# Mutating a minibinder against a GxxExxY protein

The target is a GxxExxY protein from Planctomycetota.

Target sequence: MISIHAPWTEVEPLVDQALKELRSDVLLFQLHANERSITHRLALYLEQPFLGWNVDCEYSRIGEDPSVYKKLVLPEDDRLTHFDADGSRVYPDIVIHNRGHSTPNDNLLVIEVKTTWSQVSDQQDFRKLSAFIGVYPVDQLLQYRFGLFLRFGEDAAVISRRLFENEARK

Starting minibinder: SPPNIPAVRDSDGNVWASAQELINAARKKGDPELAAELIRMRRAQGNIVGMPQAQFDAIMERFA

The two are predicted to dock like this:
């Protein structure tokens, strides 16, 4: 079981193991599948290398209370996701965490996935990851140890990756 | 020592921080030129701004 305190140099090989297995699904990328389909397959392959952690897609809950959501309470012009009266619900593509818990020690990795056939700018994903790592202390304990941005091409190769890490937690 | 502004570093050499926290710090320091620069950043990028590490370090030096 990988530790919450492990350096990225120990975590990255586990991600790379999942990325290697994802290449067996190259047809999905060649067909320009929806990012959710790619995210689902990646999350499937992350389960074994991150044994002892929960791997969840589009997870919006905090703790065990089903009425508590991950939200960014922002001025209206700065909202990052779909909005409601109390703030915007936030749906990270993939989280590796301890489901039902909400301390910083329970949140290991958040991943955002993009493809080269998407028309959407990466900047929103970068801001979203920064918020999850702790740039934006939105009443919530959205403090993941690491954030990872992955952009995939049609051959299932990672075209670009960008790691986000909180300076205070180095 | 610089103020305690939460910051996230990315592997491309950028630092991400709350624009409003940076603006507030500039105003508290009495640095209206820096505050105006940070407001322009917020207008361009939103409430979470990314900048090269050297630029972030220079801003933090002005708070020291």
């Amino acid at each position: 079981m990988i530790s919450i305190h492990a350096p990225w140099t120990e975590v990255e090989p586990l991600v790379d193991q999942a990325l290697k297995e994802l290449r067996s699904d190259v047809l999905l990328f060649q067909l320009h599948a929806n990012e959710r389909s790619i995210t689902h397959r990646l999350a499937l392959y992350l389960e074994q290398p991150f044994l002892g952690w929960n791997v969840d897609c589009e997870y919006s809950r905090i703790g065990e209370d089903p009425s508590v959501y991950k939200k960014l309470v922002l001025p209206e012009d700065d909202r990052l996701t779909h909005f409601d009266a109390d703030g915007s619900r936030v749906y990270p593509d993939i989280v590796i965490h301890n489901r039902g818990h909400s301390t910083p020690n329970d949140n290991l990795l958040v991943i955002e996935v993009k493809t080269t056939w998407s028309q959407v700018s990466d900047q929103q994903d970068f801001r979203k990851l920064s918020a999850f790592i702790g740039v934006y202390p939105v009443d919530q304990l959205l403090q993941y140890r690491f954030g990872l941005f992955l952009r995939f091409g049609e051959d299932a190769a990672v075209i670009s990756r960008r790691l986000f890490e909180n300076e205070a937690r180095k | 020592s610089p103020p305690n502004i939460p910051a996230v570093r990315d592997s491309d050499g950028n630092v991400w921080a709350s624009a409003q926290e940076l603006i507030n710090a500039a105003r508290k320091k009495g640095d209206p030129e820096l505050a105006a620069e940070l407001i322009r950043m917020r207008r361009a990028q939103g409430n979470i701004v990314g900048m090269p590490q050297a630029q972030f370090d220079a801003i933090m030096e002005r708070f020291a």

Nothing here has been measured: all structures and effects on binding are a model's predictions.

## The binder's first two strands

In the S11Q/W16I/N47Y variant, the predicted interaction is greatly weakened relative to the parent (the best design so far, here the starting one). In the parent, binder S11 hydrogen-bonds to the backbone of target L163, W16 lies against target F126, R127, S130 and F164, and N47 only grazes the target. The variant cannot be placed reliably. Losing the broad indole ring is a plausible cause, but the three mutations cannot be separated.

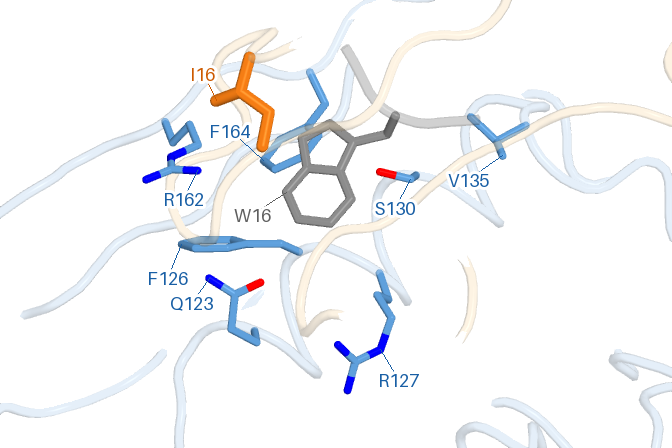
W16I, overlaid on the parent's pose near target F126, R127, S130 and F164, with the old side chain gray, the new one orange and target residues blue. Dashes in these pictures mark polar contacts in a single prediction; only those that persist from model to model count as bonds in the text.

The verdict on V8M, for predicted binding, is much worse. Binder V8, on the first strand, nestles among target S130, I133, V135 and F164, whereas methionine leaves the model without a dependable complex. Both residues are hydrophobic, so shape probably matters: valine is compact and favors strands, and methionine may be too long for the space.

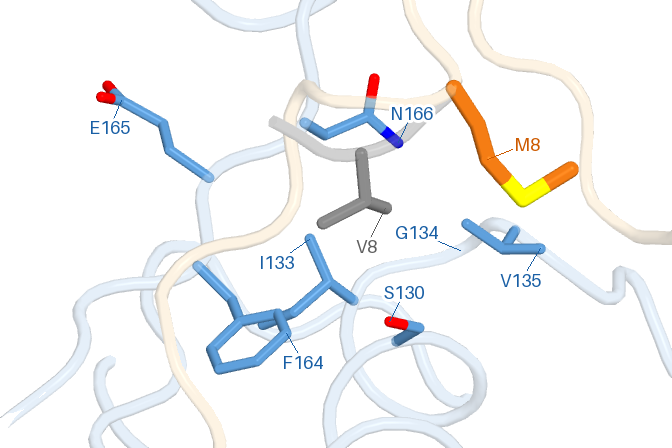
V8M, overlaid on the parent's pose near target S130, I133, V135 and F164.

For P6T/W16H/Q45R, the predicted outcome is a large loss of affinity. In the parent, P6 brushes target G134 and V135, and the backbone of Q45 hydrogen-bonds to target R127. No convincing pose survives. Histidine offers a smaller, more polar ring than W16, and R45 could bring a positive charge near target R127, so either may contribute.

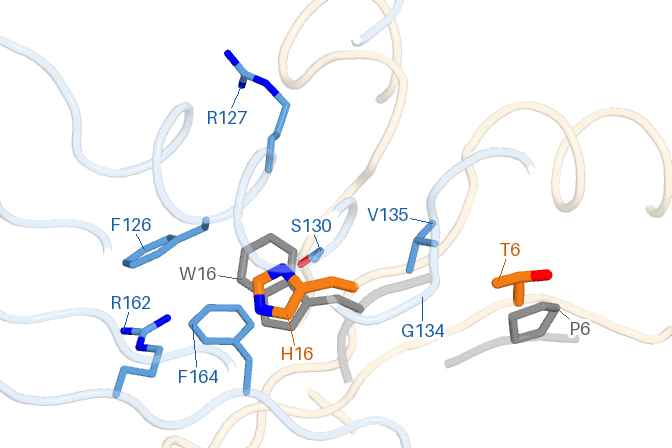
W16H and P6T, with target F126, R127, S130, G134, V135 and F164.

The binder with A7Y/D10E is predicted to fall far short of the parent, and its position on the target becomes uncertain. Both sites lie on the first strand, where A7 makes a backbone hydrogen bond with target E167, and D10 rests against target R162 and F164, forming a salt bridge with the arginine. One mutation adds bulk and the other lengthens an acid; this variant cannot apportion the damage.

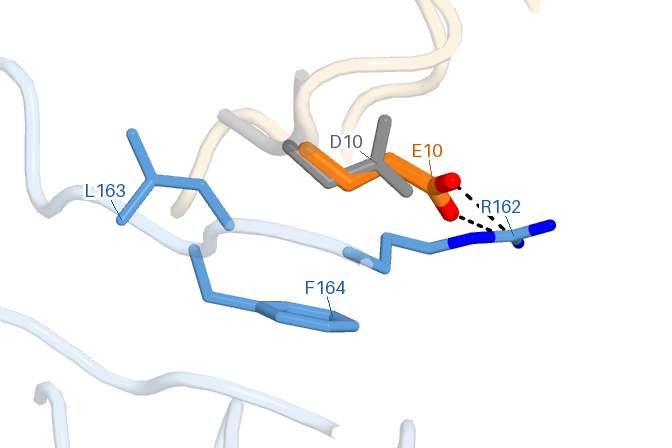
D10E, with target R162, L163 and F164.

## Helix 2 and the charged contacts

In the P32D variant, the modelled interaction is strengthened, and this design becomes the parent. Neither residue at this helix 2 position makes lasting contact with the target. Elsewhere, binder Q53 gains a hydrogen bond to target E167, while binder R9 loses its salt bridge to that residue. The benefit is presumably indirect, and the contacts do not explain it.

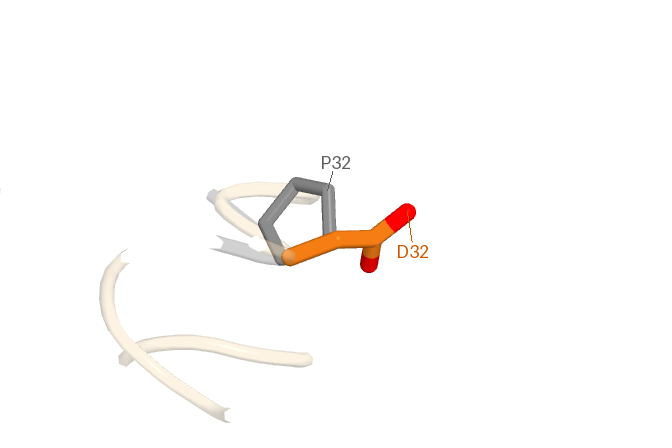
P32D, with no target residue close enough to be drawn.

In a word, the predicted effect of D12E is neutral, and the parent is kept. The loop residue still touches target R162 but loses its salt bridge, suggesting that this ion pair is dispensable. Other changes may offset one another: binder R9 regains its bridge to target E167 and P6 meets target Y136, while A7 and Q53 lose their hydrogen bonds to E167.

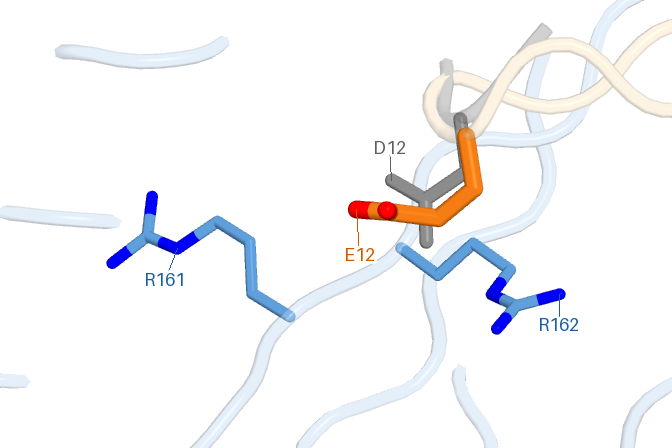
D12E, with target R161 and R162.

For R9L/Q20E/N47E, the model predicts a steep drop in affinity. L9 keeps the backbone hydrogen bond to target E165 but gives up the arginine's salt bridge to it and the bond to the backbone of target E167. E47 loses the asparagine's hydrogen bond to target D78, and position 20 stays out of contact. Binder A7 and Q53 also lose their bonds to E167, and S18 leaves target Y136. Removing a cation and adding acids plausibly suits these acidic partners poorly, though no mutation is isolated.

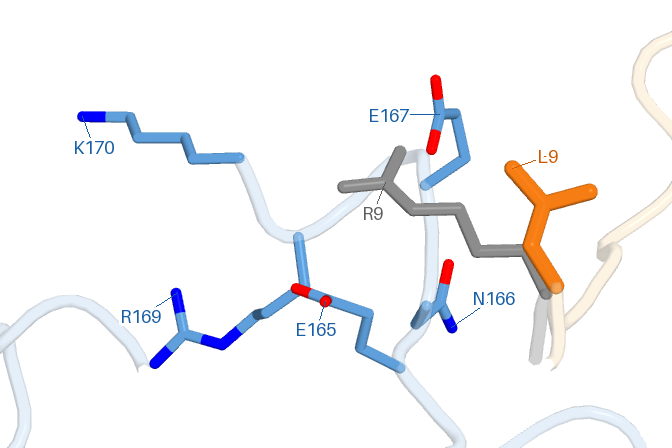
R9L, with target E165, N166, E167, R169 and K170.

The binder with A35V is expected to underperform the parent. This helix 2 site has no persistent target contact before or after, and binder R9 even recovers its salt bridge with target E167. The contacts therefore offer no explanation, although β-branched valine is generally less at home in a helix than alanine.

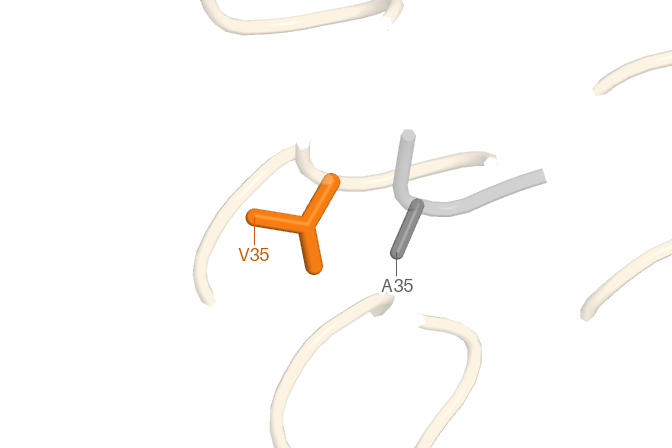
A35V, with no target residue in drawing range.

In the D12E/R42K/Q53R variant, the computed interaction is strengthened, and all three mutations pass into the new parent. On helix 3, R53 replaces the glutamine's hydrogen bond to target E167 with a salt bridge, and binder R9 also bridges to E167, though it no longer lies against it. E12 again touches target R162 without an ion pair, and position 42 remains off the interface. Since D12E alone is neutral, added positive charge at E167 is an attractive explanation, but R42K or the combination may contribute.

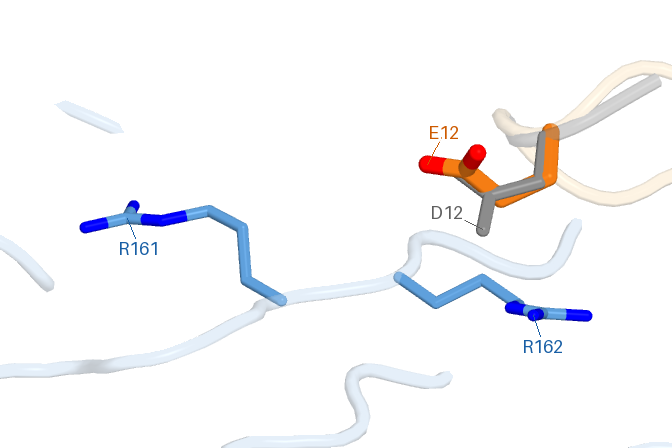
D12E, with target R161 and R162.

## Along the target strand from R162 to E165

The predicted binding of D10E/A17L/S18G is, in short, much worse, with no trustworthy pose. In the parent, A17 and S18 on the second strand only skim target V135, with S18 also near target Y136. A bulky leucine and a flexible glycine could unsettle that strand, while D10E again alters the contact with target R162 and F164.

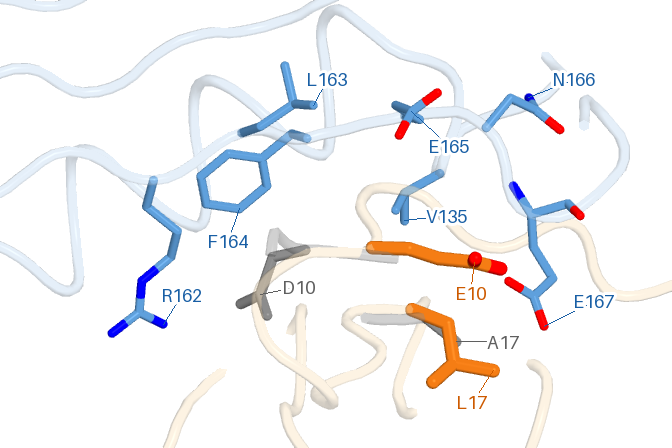
D10E and A17L, overlaid on the parent's pose near target V135, R162 and F164.

For P6D/D10A/E12D, the forecast is a large loss of affinity, and the model finds no secure placement. P6D puts a charge where proline meets the nonpolar target residues V135 and P137, and D10A removes a carboxylate paired with target R162. E12D restores a residue that earlier parents tolerate, making it the least likely culprit.

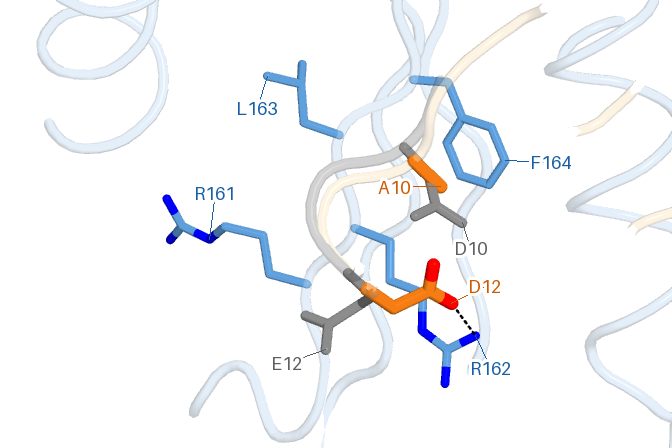
D10A and E12D, with target R161, R162, L163 and F164.

The binder with S11D/N47I is predicted to trail the parent by a wide margin. D11 keeps its hydrogen bonds to target L163 and now touches target R162, while binder V8 gains contact with target E165. In its loop, I47 trades the asparagine's contact with target P75 and hydrogen bond to target Y136 for contacts with target L74 and D78. Losing that polar interaction may be costly, as may crowding D11 between binder D10 and E12, both acidic.

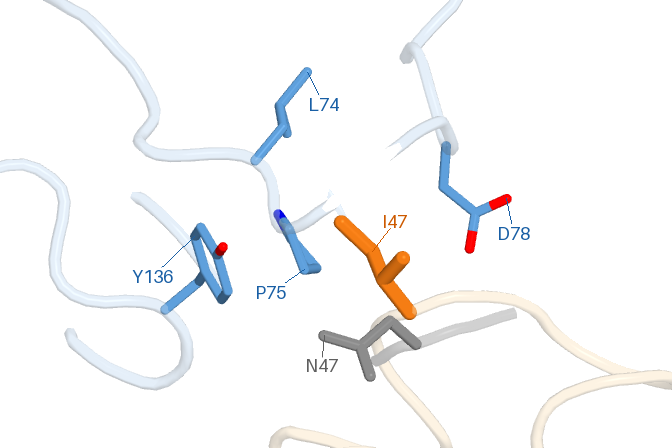
N47I, with target L74, P75, D78 and Y136.

In the A7Q/D10N variant, the predicted interaction is severely weakened, and the binding mode is left unresolved. The parent's A7 sits against target E167 and shares a backbone hydrogen bond with it. Asparagine retains roughly the shape of D10 but cannot form a salt bridge with target R162. Charge may thus matter at position 10, although the larger Q7 clouds the comparison.

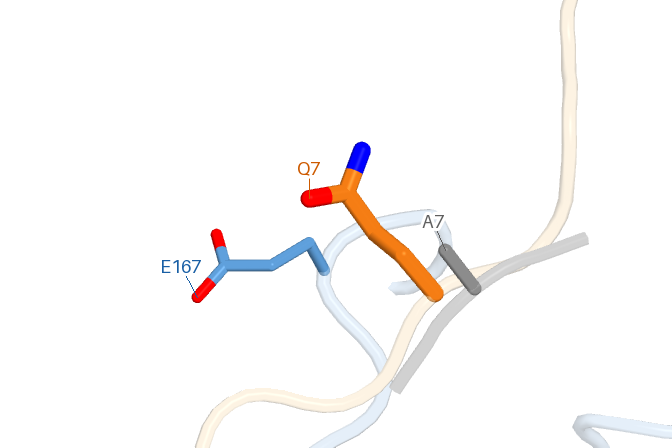
A7Q, with target E167.

Taken alone, D10E is predicted to be much worse. The aspartate's contacts with target R162 and F164 give way to an ill-defined complex, even though the charge is conserved. One extra methylene probably misplaces the carboxylate or crowds the site. This mutation could by itself account for the results of the earlier variants containing it.

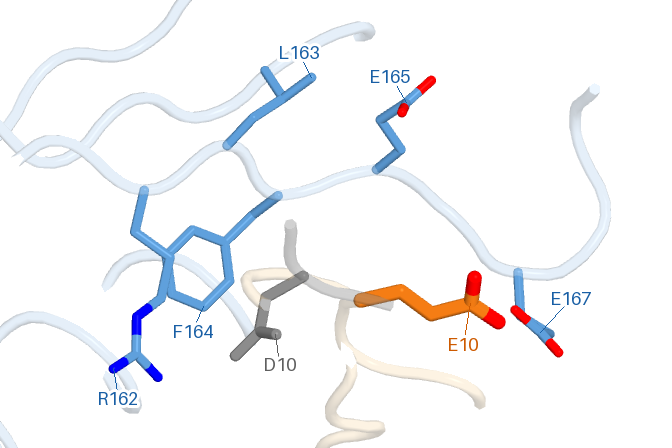
D10E, overlaid on the parent's pose near target R162, L163 and F164.

For R9K/E12L, the computed outcome is a loss of affinity. L12 touches target R162, as glutamate does. K9 still lies against target E165 and keeps its backbone hydrogen bond, but loses the arginine's salt bridges to target E165 and E167 and its bonds to the backbone of target N166, E167 and R169. Arginine's broad guanidinium can likely reach partners that lysine's amine cannot, although E12L may share the responsibility.

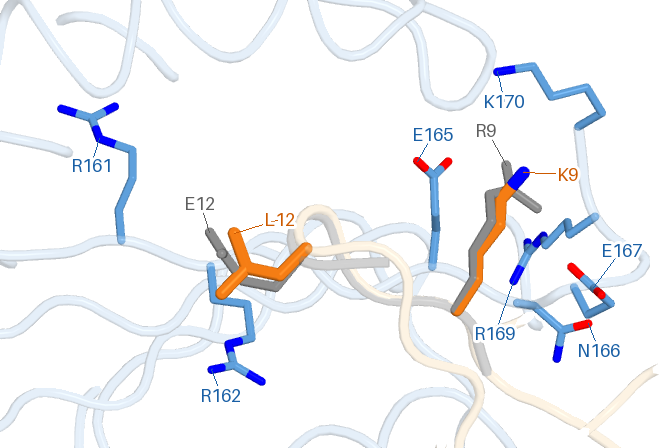
R9K and E12L, with target R162, E165, N166, E167 and R169.

## Around target V135 and F164

The binder with P3A/E21L is predicted to outbind the parent, and it takes the parent's place. Position 3, in the N-terminal loop, has no stable target contact either way. On helix 1, L21 lightly touches target V135, where glutamate makes no lasting contact. Leucine suits that nonpolar neighbor, but so faint a contact hardly explains the gain, and neither mutation is tested alone.

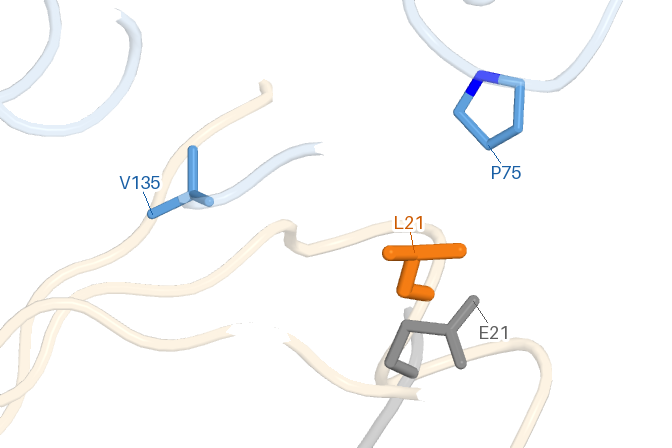
E21L, with target P75 and V135.

In the D10L variant, the modelled interaction is greatly weakened, and no reliable pose emerges. Leucine might seem suited to target F164, but it is bulkier than aspartate and cannot pair with target R162. Together with the other substitutions here, this suggests that the site needs both a short side chain and a negative charge.

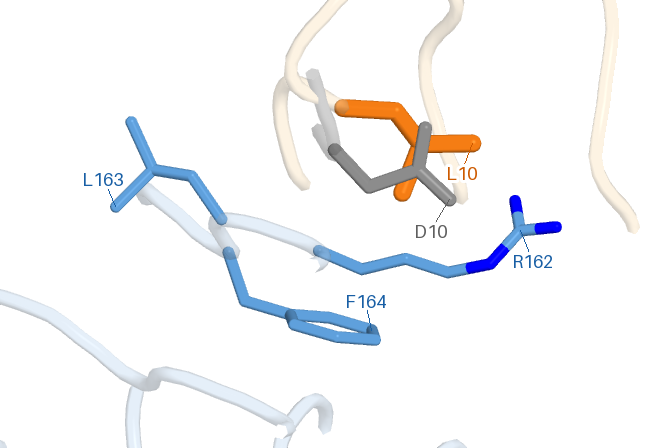
D10L, with target R162, L163 and F164.

V8H, judged by predicted binding, is much worse. The parent's valine fits among target S130, I133, G134, V135 and F164, whereas the histidine variant has no well-defined position on the target. As with methionine, a larger side chain probably overfills this site, and the ring's polarity may add to the cost.

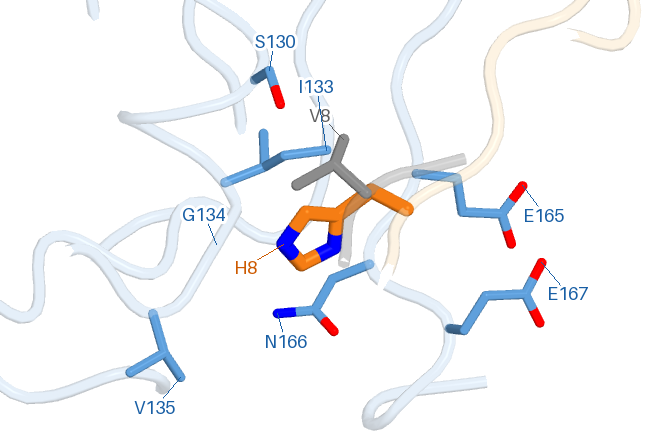
V8H, overlaid on the parent's pose near target S130, I133, G134 and V135.

## What the target asks of a binder

The best design carries P3A/D12E/E21L/P32D/R42K/Q53R. It is predicted to bind far better than the starting design, with a confidently modelled interface.

Final minibinder: SPANIPAVRDSEGNVWASAQLLINAARKKGDDELAAELIRMKRAQGNIVGMPRAQFDAIMERFA

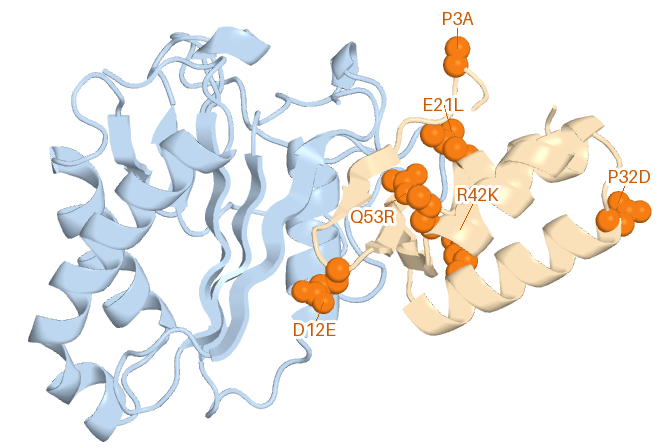
The final complex, with the target pale blue, the binder pale orange and side chains that differ from the start as orange spheres.

The predictions favor a binder strand that pairs with the target's edge, joining the backbones of A7, R9 and S11 to target E167, E165 and L163. Along it, the clearest preferences are a compact valine at position 8, beside target I133, V135 and F164, and aspartate at position 10, against target R162. Position 12 accepts either acid.

On evidence from combined mutations, they also favor arginine at positions 9 and 53, facing the acidic patch of target E165 and E167, tryptophan at 16 over target F126, R127 and F164, and a neutral hydrogen-bonding residue at 47. Binder I48, never mutated, supplies nonpolar contact with target A131, V135 and Y136.

The predictions argue against enlarging V8, lengthening or neutralizing D10 and, less certainly, shrinking W16 or replacing R9. Sites away from the interface also deserve attention, since helix 2 favors aspartate over proline at 32 and alanine over valine at 35.